Engineer: A loop valine, ringed by several binder side chains, marks this site on a DUF4424 domain-containing protein from Moraxellaceae.

The target is: MDIKTQLFLLTCAFSPLVFANDSTGYVGTGGIQYLKNKNIAMQSEDLFISKKLIKVDYLYKNLSANDVEETVVFPLPAVESFMDSDFARTDTLIKSFKIVANGQNVAYQTHVRAFMQPLKKSGETDWDAKALDVTNAMKECGLSDQELQSPWTQKIDRQLINKKIFNCQNPQIKSLLKGTQYEDEINWSAQVIYSWKQKFKANSITRIQHQYKPLVGGSVALFDTDENKVFCMDQQFKQGLKKSNAEHAPYSALSYILTTGANWAKPIENFKLTVERDPGELVSFCWKGKVTKLSPTRFQMVEKNFVPKQDIDIIFVPVKH

The starting minibinder, 63 residues long, is: MKIEIKVVQSPRSPRGPDRRVDLVVRVYDEEGLRVYRWSGVPASKAPEQLEIVKDNVRRGYYE

Co-folded model of the target and the binder:
Amino acid sequence: MDIKTQLFLLTCAFSPLVFANDSTGYVGTGGIQYLKNKNIAMQSEDLFISKKLIKVDYLYKNLSANDVEETVVFPLPAVESFMDSDFARTDTLIKSFKIVANGQNVAYQTHVRAFMQPLKKSGETDWDAKALDVTNAMKECGLSDQELQSPWTQKIDRQLINKKIFNCQNPQIKSLLKGTQYEDEINWSAQVIYSWKQKFKANSITRIQHQYKPLVGGSVALFDTDENKVFCMDQQFKQGLKKSNAEHAPYSALSYILTTGANWAKPIENFKLTVERDPGELVSFCWKGKVTKLSPTRFQMVEKNFVPKQDIDIIFVPVKH
Amino acid sequence: MKIEIKVVQSPRSPRGPDRRVDLVVRVYDEEGLRVYRWSGVPASKAPEQLEIVKDNVRRGYYE
Repeated sequence: MDIKTQLFLLTCAFSPLVFANDSTGYVGTGGIQYLKNKNIAMQSEDLFISKKLIKVDYLYKNLSANDVEETVVFPLPAVESFMDSDFARTDTLIKSFKIVANGQNVAYQTHVRAFMQPLKKSGETDWDAKALDVTNAMKECGLSDQELQSPWTQKIDRQLINKKIFNCQNPQIKSLLKGTQYEDEINWSAQVIYSWKQKFKANSITRIQHQYKPLVGGSVALFDTDENKVFCMDQQFKQGLKKSNAEHAPYSALSYILTTGANWAKPIENFKLTVERDPGELVSFCWKGKVTKLSPTRFQMVEKNFVPKQDIDIIFVPVKH
Repeated sequence: MKIEIKVVQSPRSPRGPDRRVDLVVRVYDEEGLRVYRWSGVPASKAPEQLEIVKDNVRRGYYE
């Protein structure tokens, strides 16, 4: 199961039980993912990350004497159904997604997946277990692709969706709702996944560019917790917060999956990552290598023959106000 | 702009003494609704942490 396997690697790692203790509501996105190709090398990656825009420019080389065509998958983060409103403006992300290959716009397919947590033997939800893909079951409950794709937007009637699921006769759904007393207690998540077929000409470079407005999470206040260690907020950063009376300011966060870059035939020959913050913010993230400040708001990491072994989580804290 | 502060029971809250709540700030502006959320706060600590959230609202951080 190619899509389900890739989904497990990218989106199941964003389990509602684990991602920032679910308390932050932020979500991550990753780079392009290809299924099992030993002949395609990522020659360069130029990645730009900000709260307003993510864009990336790839150069791929087909190392073989044969043309290669692969299905490429780009998953959006899964979004929990119990969110009062979309915290990441998902409609904006969906509208902004754009792919260009060798100067030509790429048509892509949109897939929607739905997930529910299994139950413990006690009948309680098992938040530690791997989420179950219930997409086909939810469609049998009468949910449309549009309802699955954007259940968290103001244009979709959430009460109607809850009623459809609660009254559903599908055996899997009935089993998972055992013990659920009210329609608004149903917990599920929805995920949008883009895919397209990409041709890589034999012995040739293929340039792929994409951009989108990311899903950006946030929290009502910053606390010094173990969950926040993923941002590597060092003493200098904390001192900056203190100087600005921002030690408990609200924050924004996003993450990016870099480790899919380890799936290519060779290390990434030239890797560049630029992180941009808004004016009046402090930013923090973990990076093993050198971080170069290009400007007050831009930070750059450059690596050669790079094999990404960790993803990146970025925190943005407003300090001017 | 309109800003609301809510305390709601966490969807994943245990029952009994380990009950947990979510602290939520909803911001209504010309672009729509923004939501900031701290999930899973122990109910016993919620009053103290809520005062921090109220202070952040007074300081204009969500504007």

Analyst: That is target Val220, met by binder Val25, Tyr36, Trp38, Val53 and Tyr62. Every structure and binding effect here is computed rather than measured.

Engineer: Which way does affinity move with E31Y and S39D together?

Analyst: Downward, by prediction. Binder Glu31, in a loop, forms a salt bridge with target Arg89, while Ser39 on strand 3 has no stable partner. The variant cannot be placed reliably. Losing the charge pair may hurt, but so may the added aspartate. The starting design remains the incumbent.

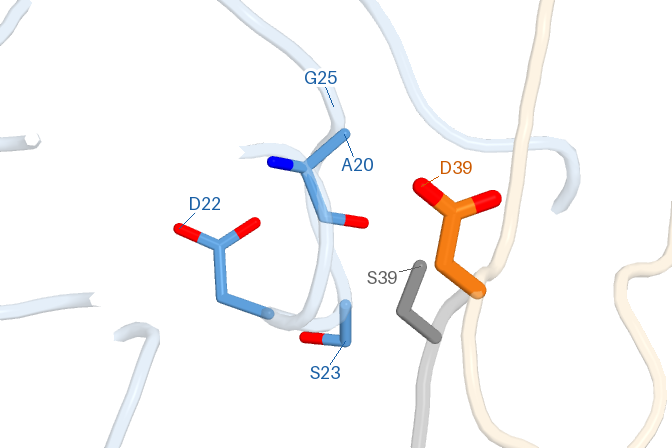
S39D is shown near target Asp22 and Ser23, with the old side chain gray, the new one orange and target residues blue. These views use one predicted model apiece and draw its polar contacts as dashes; the text follows the consensus of the predictions, so the two can differ.

Engineer: Tell me whether V35I with V53L affects binding.

Analyst: It seems to: predicted binding weakens, and both are dropped. Binder Val35 on strand 3 only grazes target Ser85 and Phe87, whereas Val53 in the binder's helix rests on target Val220. Both substitutions add bulk, so crowding is plausible, but there is no dependable pose to show it.

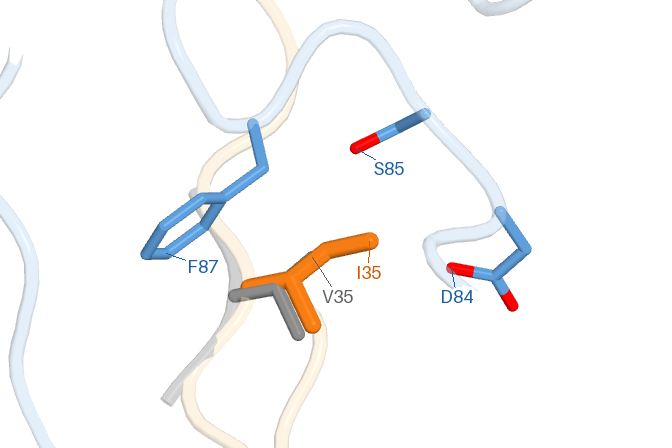
V35I is shown with target Asp84, Ser85 and Phe87.

Engineer: What would you expect from Y36I?

Analyst: Expect roughly unchanged binding. On strand 3, the binder's tyrosine spans target Gly218, Ser219, Val220 and Pro250. Isoleucine keeps only Ser219 and Val220, while binder Val35 picks up target Asp84. A smaller hydrophobic group apparently suffices, but the incumbent keeps Tyr36.

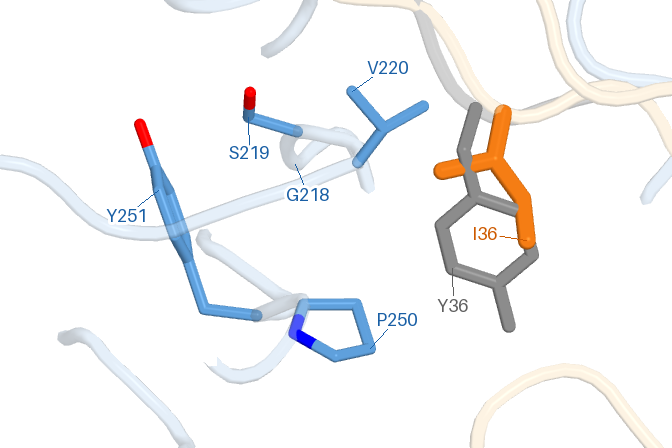
Y36I is shown with target Gly218, Ser219, Val220 and Pro250.

Engineer: Would the binder bind better or worse after Y61F?

Analyst: Better, the prediction says, and this becomes the incumbent. Binder Tyr61, in a loop, hydrogen-bonds to the backbone of target Asn245 and lies against Ala246, Ala249, Pro250 and Pro318. Phenylalanine gives up that bond, keeps the packing and adds target Lys320, though binder Tyr62 loses its packing against Val220. This patch of alanines and prolines probably suits a wholly nonpolar ring.

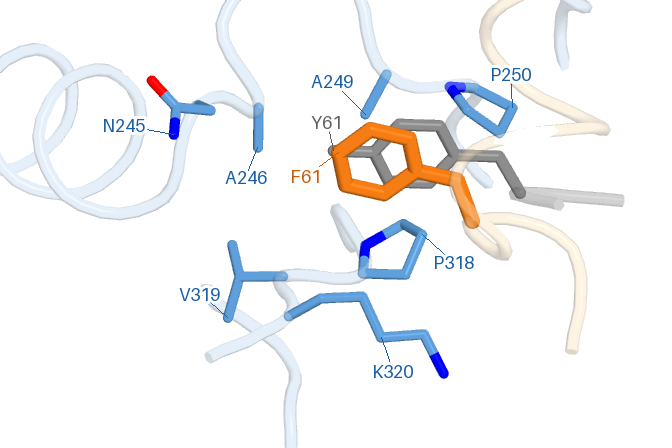
Y61F is shown with target Asn245, Ala249, Pro250, Pro318 and Lys320.

Engineer: Is the binder worse than the incumbent after E63D?

Analyst: No, it is predicted to bind about the same, so Glu63 stays. This terminal binder residue just brushes target Lys320, and the shorter aspartate holds no lasting contact. Binder Phe61 also loses Lys320, which suggests that the lysine contributes little.

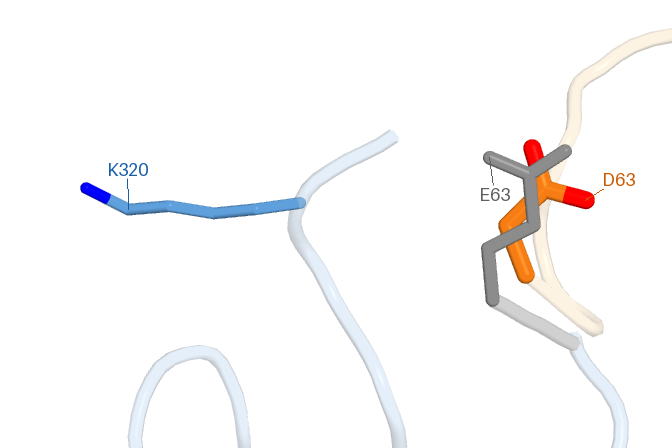
E63D is shown with target Lys320.

Engineer: Where does affinity go with R15I and G60Q?

Analyst: Nowhere; computed affinity stays put, and neither loop substitution is kept. Binder Arg15 leans on target Tyr182, which isoleucine lets go. Replacing Gly60 trades a backbone hydrogen bond to target Lys320 for packing on Pro250. The binder shifts, gaining contacts with target Ala221, His248 and Phe223 while shedding others with Trp127, Val220 and Pro250, so the changes may cancel.

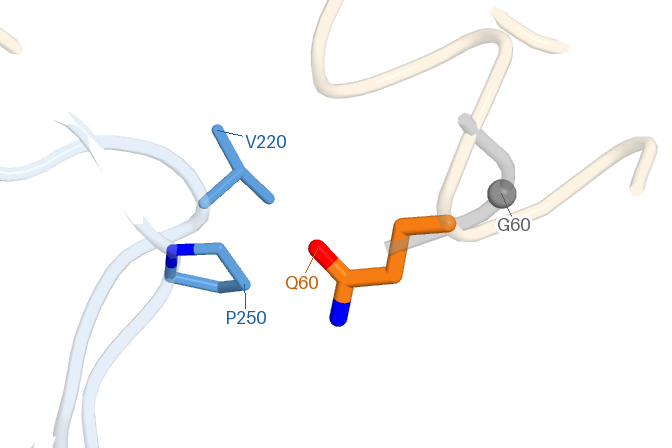
G60Q is shown with target Val220 and Pro250, the old binder laid onto the new pose.

Engineer: Does F61V affect how it binds?

Analyst: It seems to: modelled binding weakens sharply, so Phe61 stays. The binder's ring reaches across target Ala246, Ala249, Pro250, Pro318 and Lys320, and with valine no trustworthy pose emerges. Since both tyrosine and phenylalanine cover this patch, valine is probably too short, despite being hydrophobic.

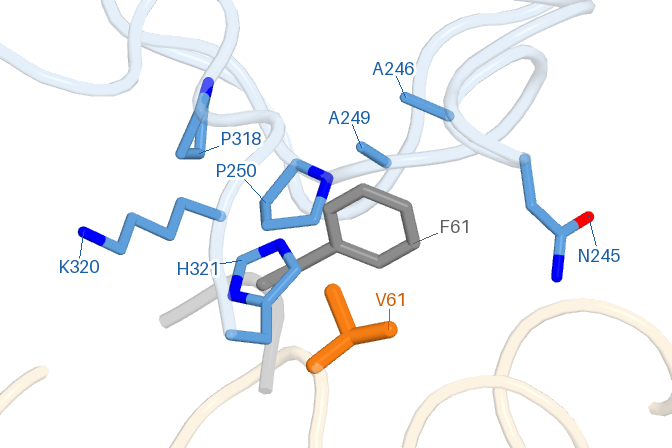
F61V is shown with target Ala246, Ala249, Pro250 and Pro318.

Engineer: What should I expect if N56I is applied?

Analyst: Expect much weaker binding, and no change of incumbent. From the helix, binder Asn56 hydrogen-bonds to the backbone of target Val220 and His248 and sits against Pro250. The variant has no reliable placement. Isoleucine's side chain cannot make those bonds, so it likely leaves polar backbone groups without a partner.

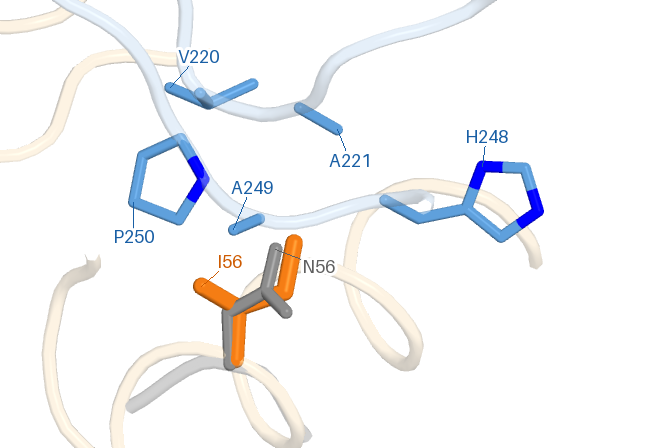
N56I is shown with target Val220, His248 and Pro250, the variant laid onto the earlier pose.

Engineer: Is binding better or worse after R12I?

Analyst: Neither, it is predicted to be similar, and Arg12 is retained. This binder loop residue pairs with target Glu80 and lies against Trp127. Isoleucine loses the salt bridge but preserves the tryptophan contact, so nonpolar surface may be all that is needed here.

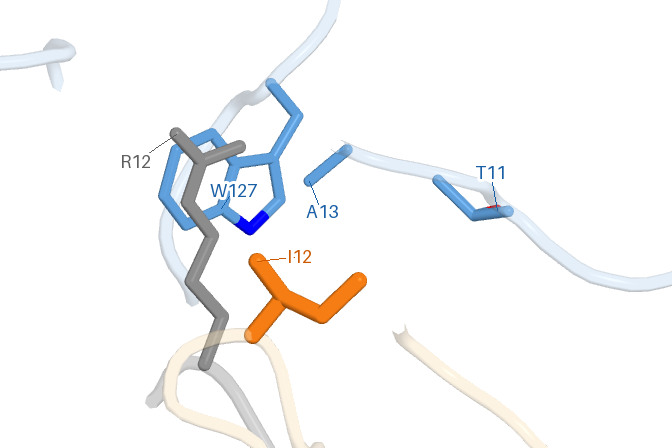
R12I is shown with target Thr11, Ala13 and Trp127, the old binder laid onto the new pose.

Engineer: Does L23Y make a worse binder than the incumbent?

Analyst: Yes, it is predicted to bind worse and is set aside. Binder Leu23 on strand 2 hardly reaches target Val220. Tyrosine makes fuller contact, but the binder moves: its Phe61 swaps target Lys320 for His321, and its Tyr62 regains packing on Val220. These contacts do not explain the decline.

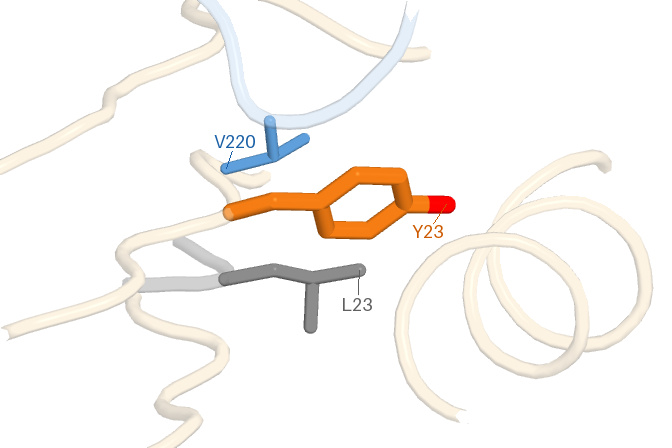
L23Y is shown with target Val220.

Engineer: In which direction does V25F move affinity?

Analyst: Steeply downward, as computed, so Val25 stays. This strand 2 residue of the binder already sits against target Val220, and the phenylalanine variant finds no convincing pose. A large ring probably cannot fit where so many side chains converge.

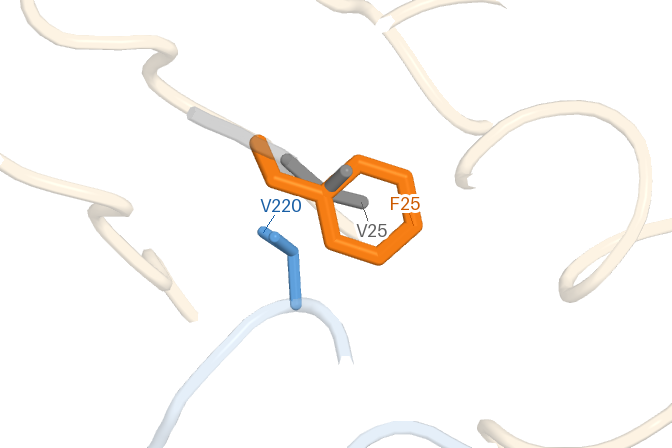
V25F is shown with target Val220, the variant laid onto the earlier pose.

Engineer: Tell me whether E31D plus R37K changes binding.

Analyst: It doesn't appear to in the prediction, and neither is carried forward. In the incumbent's model, binder Glu31 pairs with target Lys52; aspartate keeps that bridge and adds a backbone hydrogen bond to Arg89. On strand 3, binder residue 37 bonds backbone to backbone with target Gly218 as either arginine or lysine. Preserving both charges and that bond likely explains the tolerance.

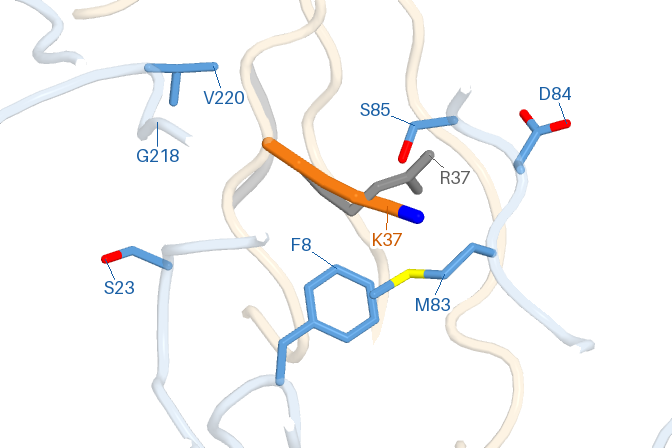
R37K is shown with target Met83, Asp84, Ser85 and Gly218.

Engineer: What would you expect of a round with L23M?

Analyst: Expect about the same binding, so Leu23 remains. Methionine, like leucine, only skims target Val220, although the pose moves and binder Phe61 loses target Lys320. A flexible chain of similar size may be easier to accommodate than tyrosine's rigid ring.

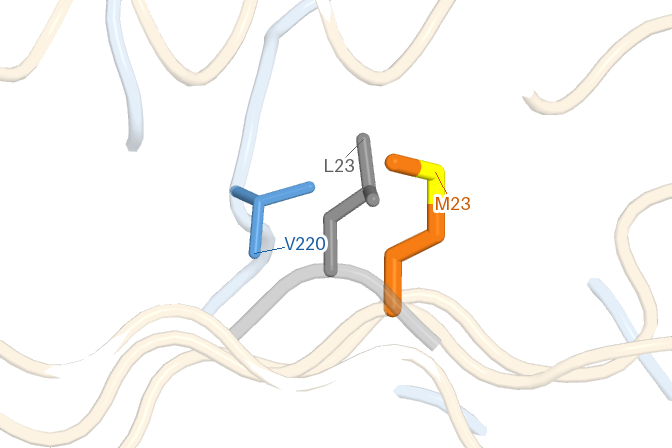
L23M is shown with target Val220.

Engineer: Would it bind better or worse with R15K and Y62F?

Analyst: Better, by prediction, and both loop substitutions enter the incumbent. Binder Lys15 lacks the arginine's contact with target Tyr182. Binder Phe62 loses the tyrosine's hydrogen bond to the backbone of target Val220, but now packs against that valine as well as Pro250. As the pose adjusts, binder Phe61 exchanges target Lys320 for His321, and binder Tyr36 leaves Pro250. Better nonpolar packing is a plausible cause, but this round isolates neither substitution.

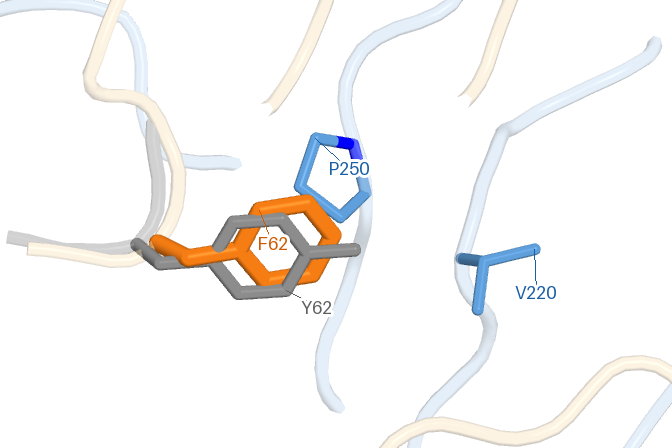
Y62F is shown with target Val220 and Pro250.

Engineer: Is the binder worse than that incumbent after W38R?

Analyst: No, it is predicted to bind better and takes over as the incumbent. On strand 3, binder Trp38 contacts target Val220 and Phe223; arginine keeps only Phe223. The binder resettles, bringing its Gln49 onto target Phe223 and its Ile52 onto His248, while its Glu31 loses a backbone hydrogen bond to Arg89. Removing the bulky indole may let the helix seat more closely, with arginine's long stem still covering the phenylalanine.

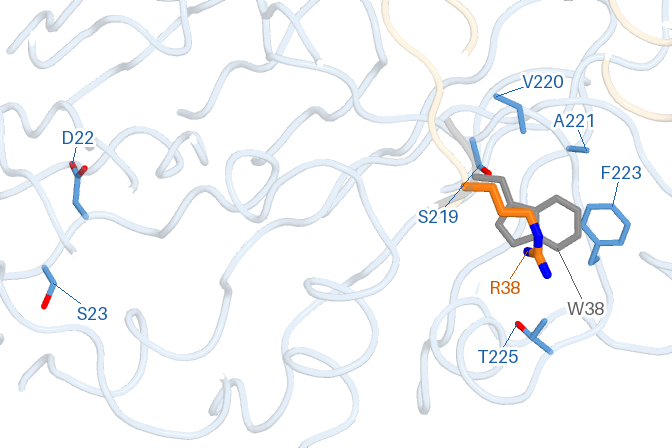
W38R is shown with target Asp22, Val220, Ala221 and Phe223.

Engineer: Which way does affinity move with E63D on this background?

Analyst: Nowhere; predicted affinity holds level, and Glu63 stays. The pose shifts, but neither acid at the binder's tip has a persistent target partner, which fits the earlier neutral result.

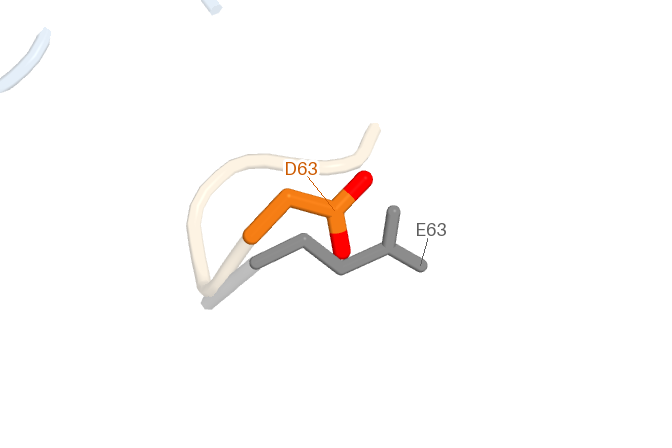
E63D is shown with no target residue close enough to be drawn.

Engineer: Which design comes out best overall?

Analyst: The one carrying R15K, W38R, Y61F and Y62F. It is predicted to bind far better than the start, with a confidently modelled interface.

Its sequence is: MKIEIKVVQSPRSPKGPDRRVDLVVRVYDEEGLRVYRRSGVPASKAPEQLEIVKDNVRRGFFE

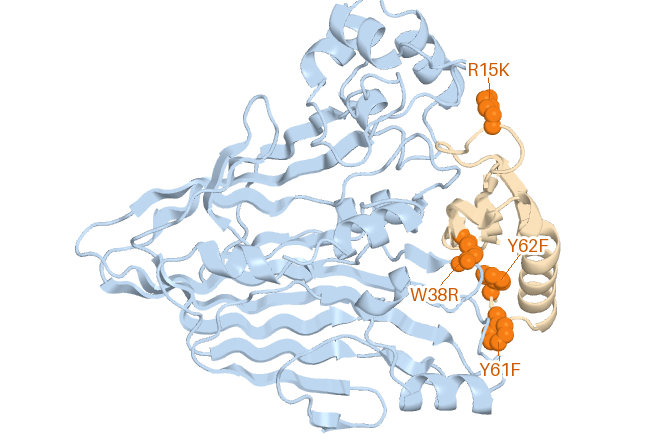
The final complex is shown with the target pale blue, the binder pale orange and the side chains changed by R15K, W38R, Y61F and Y62F as orange spheres.

Engineer: So what does this target want from a binder?

Analyst: The predictions favor a snug nonpolar fit around target Val220 and Pro250, secured by backbone hydrogen bonds. Binder position 61 needs a large ring for the alanine and proline patch, with phenylalanine ahead of tyrosine and valine far behind. Phenylalanine also suits 62, though that evidence is shared with R15K. Asn56 supplies the polar link to the target backbone, and Val25 should stay small. Position 38 does better with arginine than tryptophan beside target Phe223, which binder Gln49 and Ile52 also cover.

They argue against aromatic rings at binder 23 and 25 and against isoleucine at 56. Less certainly, since the substitutions come in pairs, they disfavor enlarging Val35 and Val53, or removing the acid at 31 while adding one at 39. Binder positions 12, 15, 36, 37, 60 and 63 appear tolerant of the replacements tried.